A valine at the end of a helix is the landmark of this site: it offers a small greasy knob, with an aspartate right beside it. The target is an HD domain-containing protein from Streptomycetaceae, possibly a single domain of it, and the binder is a 94-residue minibinder.

Target: MSAAGEEGRRYQEAPYLGCSSPLYAEKDVAHGVEHIQRILKRLEPLTVGQQLQLRWDLLYFLACFHGVADRMAEPGVRRMVKQLLTGLGWSDREITEGLAALARHLVDPHTSEENVVHDANYLEAVGALGIAKAFTTGGARGQSYERTLEIARRNLDRPVFRTTIGRRLAAERRAYAHDFLDRLARELGPVQVVDDQSARARTGSDDSPAAG

Starting binder: DFFSAKSEVRLFLKKLGDYKFEIGEDPDGLNVIVVTPIDDEDFLYTLDEDEAKKFIILLLKEVEKLGPGSKKTEKALDAAFKLYFAYKKFLDGD

The predicted pose of the binder on its target:
């Protein structure tokens, strides 16, 4: 195997996706491999104007292992990931820094690569897809629509987007999602006839004395 | 208990073996992460959301400072991922 073949694979998504995919086998539809593939597809649009300045190997690593970062506490999983990265030509220093970036990017992203993957992930939480994911997860957990709506509202407003493109897209997606969730909340509640209260108040409005 | 996260990271890396991080409540009923050394059941730290975030970030700074090949680096990475797992559940309400 030539050194050029190994270096080429390092900057392709396939080795990272192949290694990570089995770790998603027990996830529901909202959080499985399809979620990771959507994150991967967002990397290029979110990086317009800076693509040559970014480490695409790190972007693929963060995106593919994003949803299973918690599995890195398992020694077998961390060892498998280190073996993947070594085989792709990462140095020990690069591997250590990559694992740190994986832990950091969902907590408090620091670098451009971490910011991009952070935003690519959280765009799913703030729009129509976020609503679909919330109710898919709620259904899988046996949650009421009211509980799921409560969680969806919290998740809609919580993420702080770190890229210029991410912030713009999030604002657009949030506007739609807020309107949808407000309408859903009203449809789940009782029907109220507001005009009876307004008509009753108007007929009695001059009964109050001006006494002070 | 409200120890400085920075000084606690140094003691954590110097003194102790394995830890567990679990969701609990403070005396006011607010959710916290309880840090218990596996070998010392009597010693507890509690971390609220901001403190857990800072603790993770400080552990990762130590990882970058120490670099590969240190036993403390592997311990710091292990702790960061375990605390991240508890932190994720804390944010998700599970």
């Amino acid at each position: 195997m030539s050194a050029a073949g190994e270096e080429g694979r390092r900057y392709q998504e396939a080795p990272y996706l192949g290694c990570s995919s089995p770790l998603y086998a027990e996830k529901d539809v909202a959080h499985g491999v399809e979620h990771i593939q959507r994150i991967l597809k967002r990397l290029e649009p979110l990086t317009v104007g800076q693509q040559l300045q970014l480490r695409w190997d790190l972007l693929y690593f963060l995106a593919c292992f994003h949803g299973v970062a918690d599995r890195m506490a398992e020694p077998g999983v961390r060892r498998m990931v280190k073996q993947l990265l070594t085989g792709l030509g990462w140095s020990d220093r690069e591997i250590t820094e990559g694992l740190a970036a994986l832990a950091r990017h969902l907590v408090d992203p620091h670098t451009s690569e971490e910011n991009v993957v952070h935003d690519a992930n959280y765009l799913e939480a703030v729009g129509a897809l976020g609503i679909a994911k919330a109710f898919t997860t709620g259904g899988a957990r046996g949650q009421s629509y009211e509980r799921t709506l409560e969680i969806a509202r919290r998740n809609l407003d919580r993420p702080v987007f770190r890229t210029t493109i991410g912030r713009r897209l999030a604002a657009e997606r949030r506007a739609y999602a807020h309107d949808f969730l407000d309408r859903l909340a009203r449809e789940l509640g009782p029907v109220q006839v507001v005009d009876d209260q307004s008509a009753r108040a108007r007929t009695g409005s001059d009964d109050s004395p001006a006494a002070g | 208990d409200f120890f400085s996260a920075k000084s606690e990271v140094r003691l954590f890396l110097k003194k102790l073996g394995d830890y567990k991080f679990e969701i609990g409540e403070d005396p006011d009923g607010l959710n916290v992460i309880v840090v218990t050394p596996i070998d010392d059941e009597d010693f507890l730290y509690t971390l609220d959301e901001d403190e857990a975030k800072k603790f993770i970030i400080l552990l990762l700074k130590e990882v970058e400072k120490l670099g590969p090949g240190s036993k403390k680096t592997e311990k710091a990475l292990d702790a960061a991922f375990k605390l991240y797992f508890a932190y994720k559940k804390f944010l998700d309400g599970d």

Every structure and binding outcome here is predicted by computer, not measured.

At the start, the binder's second helix sets K53, I56 and I57 against that valine, target V107, and L60 against target A100, A103 and R104. From the third helix, binder F81 rests on a nonpolar patch formed by target A69, M72, A73, L99, L102 and A103. Swaps always refer to the binder. Each design is built on the best design so far and compared with it, and its swaps are kept only if it ranks higher.

What does D92→G do near the end of the binder's third helix?

Prediction: Binding is unchanged. Neither the aspartate nor the glycine keeps up a contact with the target. Binder Y84 and K88 pick up target D70, to no evident benefit.

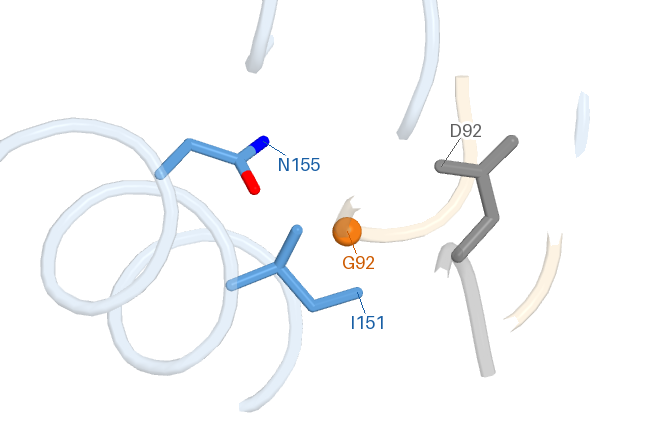
D92→G near target I151 and N155, with the old side chain gray, the new one orange and the target's residues blue. Throughout, dashed lines are the polar contacts of just the one model drawn; the text follows the consensus of the predictions, so the two can differ.

How does E49→H/K53→S/K82→E/L91→Q fare?

Prediction: It ranks about level. Binder K53 lay against target V107 and D108, while the shorter serine only grazes V107. The other swapped positions were marginal already, and reversing the charge at binder 82 leaves the same faint touch on target A73. These contacts appear to be dispensable.

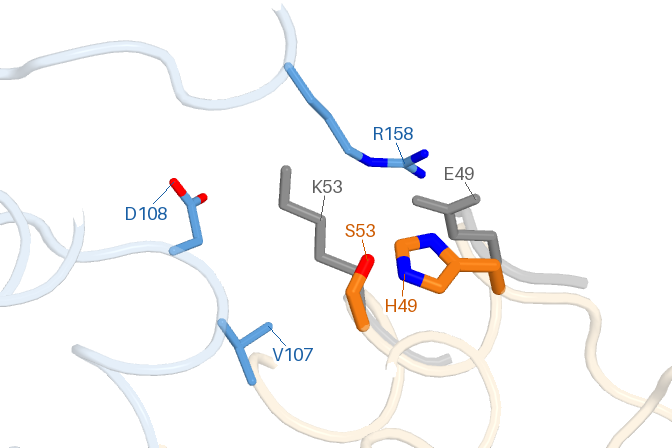
K53→S and E49→H with target V107, D108 and R158.

What comes of K53→E/L60→R/F81→V/K82→R?

Prediction: Predicted affinity decreases sharply. The binder cannot be placed reliably, so there are no new contacts to read. Valine probably covers too little of the patch under binder F81, R60 would bring a positive charge toward target R104, and E53 a negative one toward target D108. Any of these could contribute.

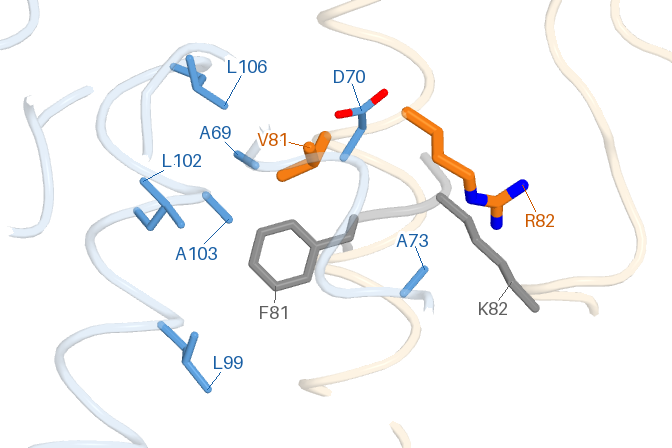
F81→V and K82→R with target A69, A73, L99, L102 and A103.

Where does I56→L/F81→W/Y84→E/L91→F land?

Prediction: It ranks lower. The bulkier tryptophan reaches target R78 but gives up A69 and L102. Binder Y84 leaned on target A69, L106 and V107, whereas the glutamate only brushes its surroundings. Binder L56 still meets target V107, and F91 stays peripheral. A poorer fit at 81 is plausible, though not isolated.

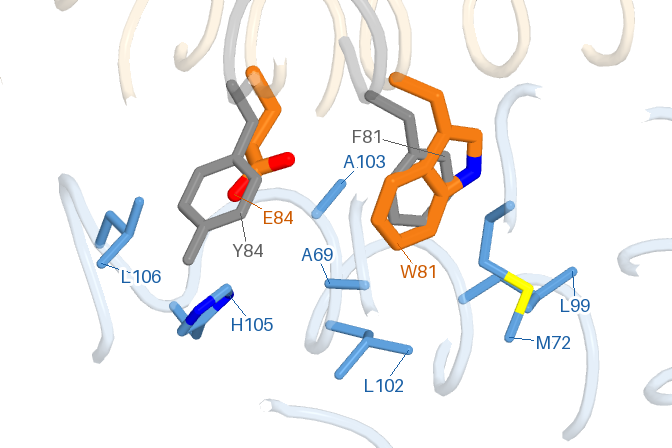
F81→W and Y84→E with target A69, M72, L99, L102, H105 and L106.

What happens with L91→A alone?

Prediction: Binding holds steady. The leucine only skimmed target R158 and the alanine loses even that, so this side chain seems to add little to the starting interface.

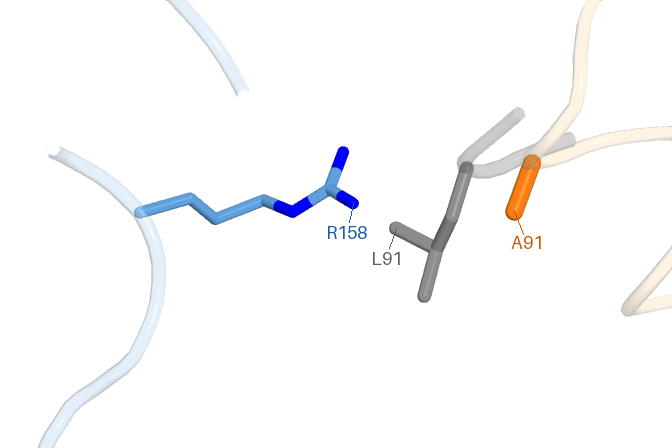
L91→A beside target R158.

What is the effect of D78→V, in the binder's third helix?

Prediction: The ranking stays about the same. The aspartate formed a salt bridge with target R78, while valine lightly touches that arginine and target A73. Surface salt bridges often yield little, because water serves both charges nearly as well.

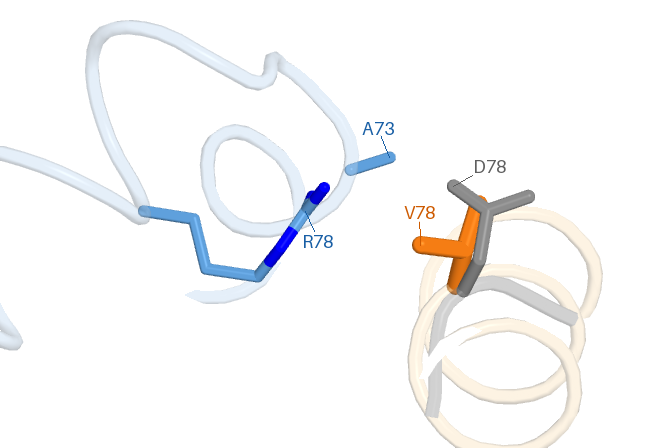
D78→V with target A73 and R78.

How does F85→L compare?

Prediction: It comes out even. Leucine rests against target D70 just as phenylalanine did, suggesting that this contact does not need an aromatic ring.

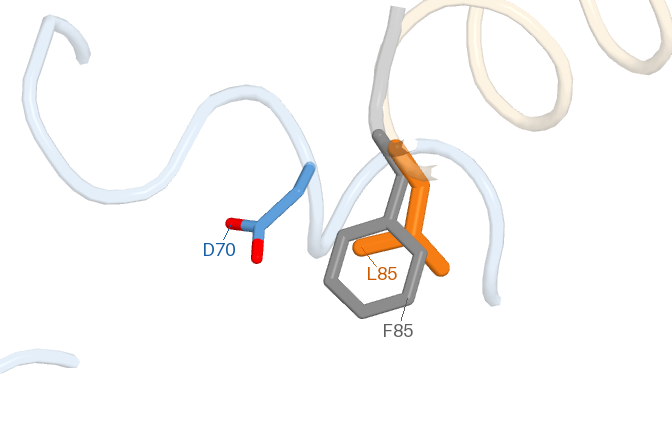
F85→L beside target D70.

What follows from I56→V/L60→Y/F81→Y/K88→N?

Prediction: This design comes out far behind. Binder Y60 abandons target A100 and A103, staying by R104 and hydrogen bonding to D108 and H110. Binder Y81 keeps the nonpolar patch and adds a hydrogen bond to the backbone of target L99. Binder V56 retains target V107, and N88 grazes target L106. The new hydrogen bonds may be a poor trade for the leucine's nonpolar fit, but the swaps cannot be separated here.

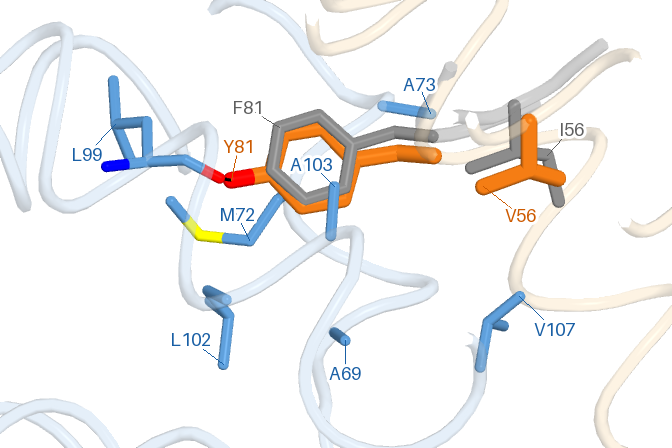
F81→Y and I56→V with target A69, M72, L99, L102, A103 and V107.

What about D78→A/F81→Y/Y84→F/D92→Q?

Prediction: Binding is essentially unchanged. Binder Y81 covers most of the same patch and hydrogen bonds to the backbone of target L99 and A103. Binder F84 keeps the tyrosine's contacts and adds target D70, A78 gives up the salt bridge, and Q92 stays clear of the target. Tyrosine can be tolerated at 81, which points toward the other swaps in the previous design.

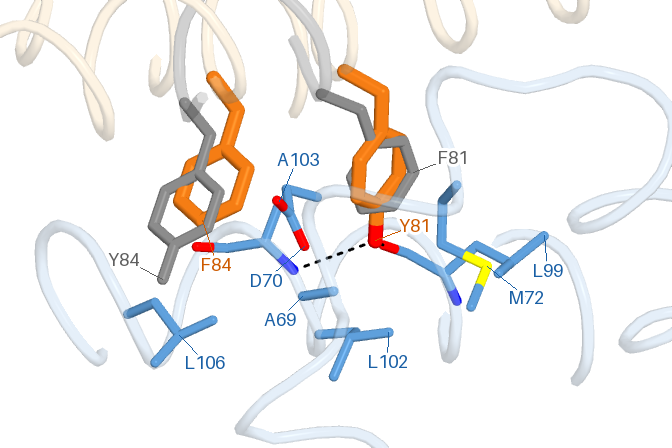
F81→Y and Y84→F with target A69, D70, M72, L99, A103 and L106.

What does P68→M do in the loop between the binder's second and third helices?

Prediction: Predicted binding is greatly reduced. Proline sat against target D92 and R93. Methionine keeps D92 but trades R93 for target K82 and T96. Proline's ring restricts the backbone, so a long, flexible replacement may unsettle both the turn and its fit. This time a single swap accounts for the loss.

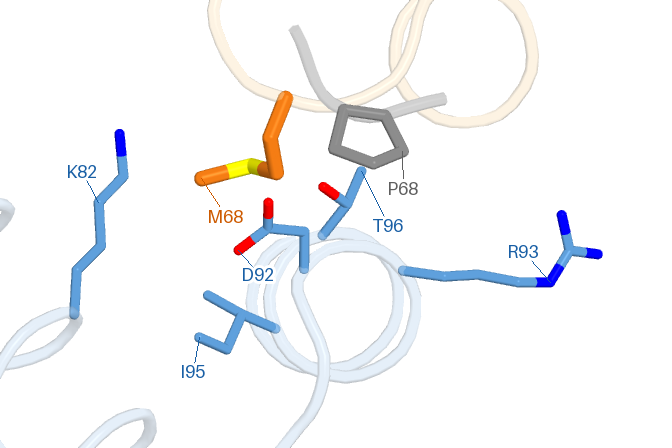
P68→M with target K82, D92, R93 and T96.

How does K53→A/L60→D/E74→Q/F85→Y turn out?

Prediction: It ranks much lower. Binder D60 forms a salt bridge with target R104 but leaves A100 and A103, and binder E64 loses its own bridge to that arginine. Binder Q74 has only hydrogen bonds to target R78 and K82, where glutamate made salt bridges. Binder A53 grazes target V107, and Y85 stays on target D70. Since positions 53 and 85 accepted other swaps, the likelier causes are the charge added at 60 and the charge removed at 74.

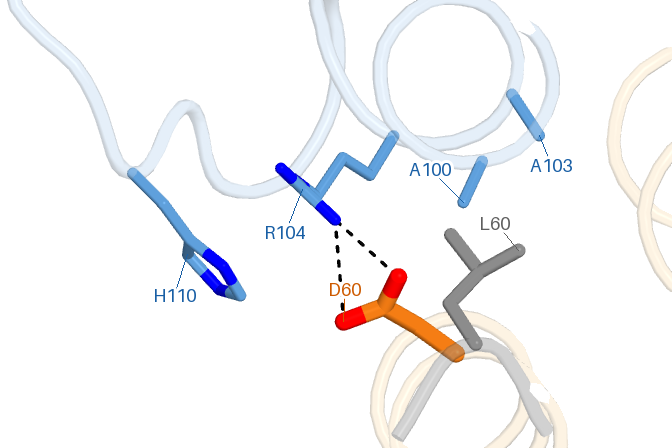
L60→D with target A100, A103, R104 and H110.

What is the result of K53→P/V63→Y/P68→A/L91→S?

Prediction: Predicted affinity decreases. Binder A68 holds target D92 but loses R93, as methionine did. Binder P53 keeps target V107 without D108, and proline can also strain a helix. Binder Y63 makes fuller contact with target T96 and A100, while S91 falls out of touch. Either proline change could be responsible.

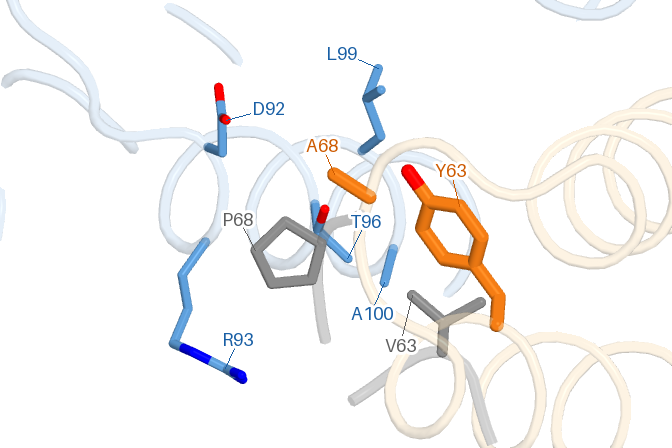
P68→A and V63→Y with target D92, R93, T96 and A100.

What changes with D78→S?

Prediction: Binding remains about the same. Serine gives up the salt bridge for a light touch on target A73 and R78. As with valine and alanine, losing the charge here carries no evident cost.

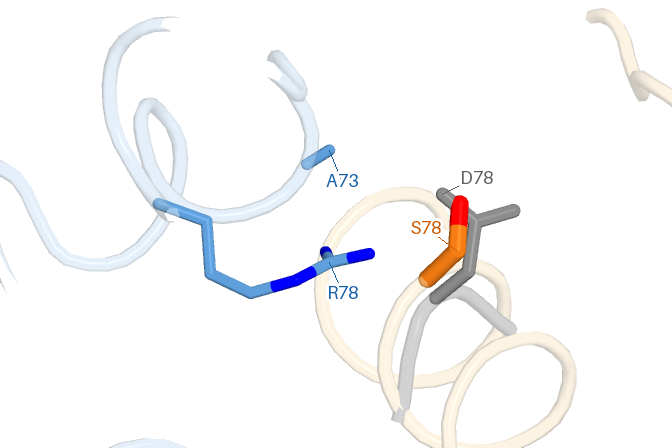
D78→S with target A73 and R78.

How does F2→D/D78→V/Y84→E/G93→E fare?

Prediction: It ranks higher and becomes the best design so far. Binder E93 lies against target Y122 and hydrogen bonds to it, where glycine made no lasting contact. Binder E84 shifts from target A69 and V107 toward H105, keeping L106, which binder K88 and L91 now also meet. Binder V78 settles on target A73, and position 2 stays off the interface. Binder E64 loses its bridge to target R104.

A closer fit at the end of the third helix may explain the gain, but no single swap can be credited: D78→V was neutral alone, and Y84→E also appeared in a design that ranked lower. All four are carried forward.

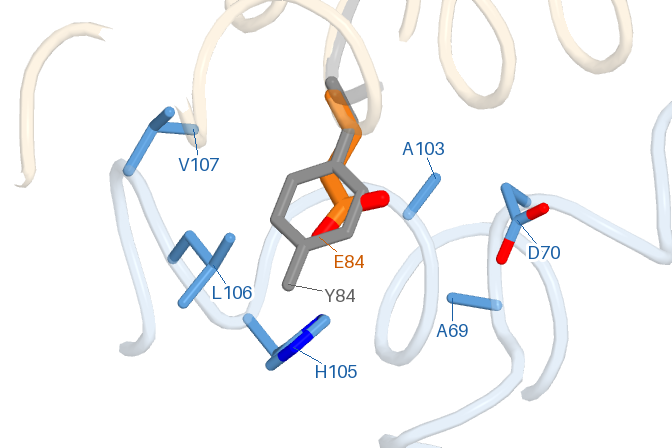
Y84→E with target A69, H105, L106 and V107.

What does V63→A do in the binder's second helix?

Prediction: It comes out level. Valine only brushed target T96 and A100, and alanine still brushes T96. Binder E64 regains its salt bridge with target R104 and binder E93 forms one with target R158, yet the extra charge pairs bring no net gain.

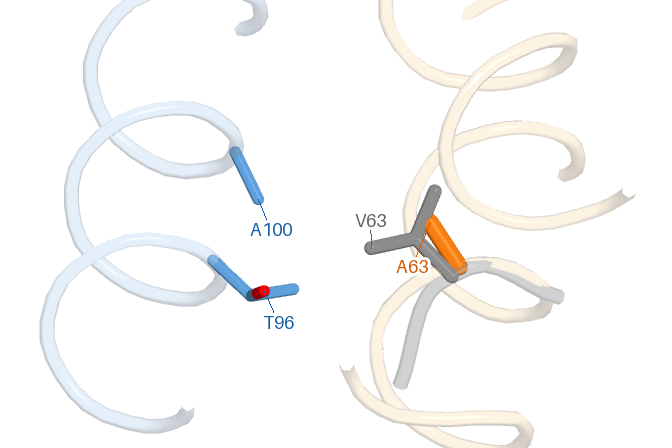
V63→A with target T96 and A100.

Where does F81→L/F85→I/L91→Q/E93→L land?

Prediction: It falls behind. Leucine at binder 81 keeps target M72 and A103 but no longer covers A69, L99 or L102. Binder Q91 loosens its hold on target L106 and loses the backbone hydrogen bond that L91 had made to target R158. Binder L93 lets go of target Y122, while I85 still meets target D70. Both the underfilled patch and the looser helix end could matter.

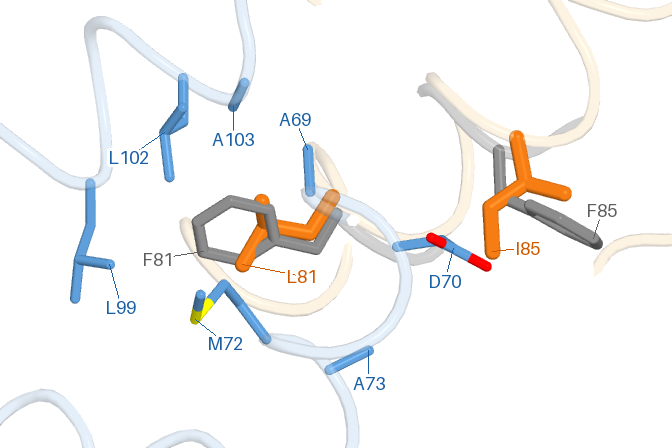
F81→L and F85→I with target A69, D70, M72, L99, L102 and A103.

What is the effect of K15→A, in a binder loop?

Prediction: Predicted binding is improved, and the swap is kept. Neither lysine nor alanine has a lasting contact with the target, so the contacts do not explain the gain.

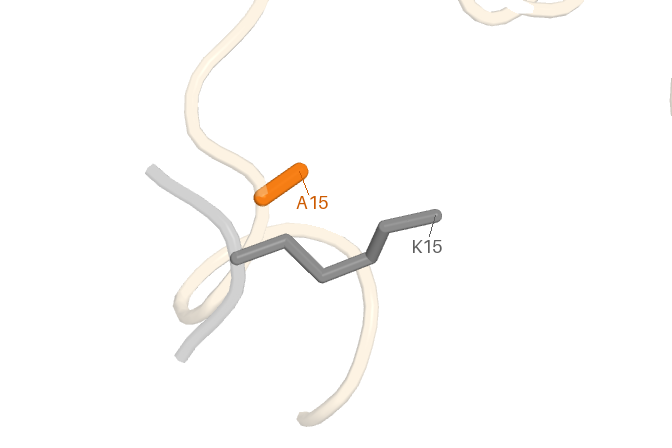
K15→A, with no target residue close enough to be drawn.

The best design overall is therefore F2→D/K15→A/D78→V/Y84→E/G93→E. It ranks higher than the start, and its interface is predicted with confidence.

Final binder: DDFSAKSEVRLFLKALGDYKFEIGEDPDGLNVIVVTPIDDEDFLYTLDEDEAKKFIILLLKEVEKLGPGSKKTEKALVAAFKLEFAYKKFLDED

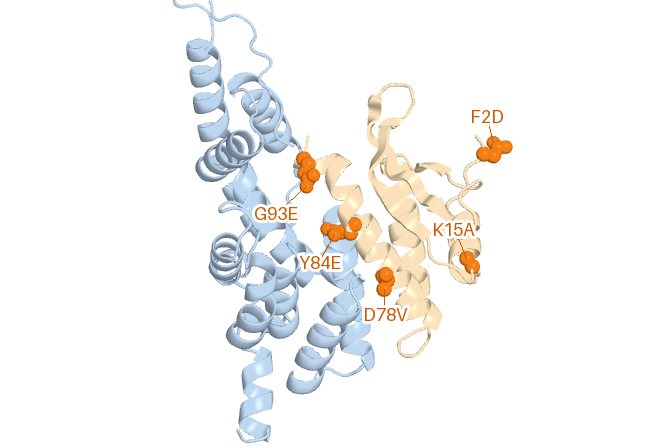
The whole final complex, with the target pale blue, the binder pale orange and the side chains that differ from the start as orange spheres.

The predictions favor a binder built around nonpolar fit. Position 81 suits phenylalanine, or tolerates tyrosine, over the target patch around M72, L99 and A103. Position 60 suits leucine against target A100, A103 and R104, although both positions were only changed alongside others. The clearest single result favors proline at binder 68, beside target D92 and R93.

Around these, the best design keeps binder I56 on target V107, I57 on target D108, and the acidic E74 between target R78 and K82. Binder E84, Y87, K88 and L91 gather around target L106. Binder E93 arrived with a gain, but its contact with target Y122 is not among the main ones in the final complex. Binder positions 78, 85 and 92 allow more freedom.

The predictions argue against replacing P68 and, less directly, against charged or bulky residues at 60 and valine, leucine or tryptophan at 81. They give little reason to trade nonpolar contact for an extra salt bridge or hydrogen bond.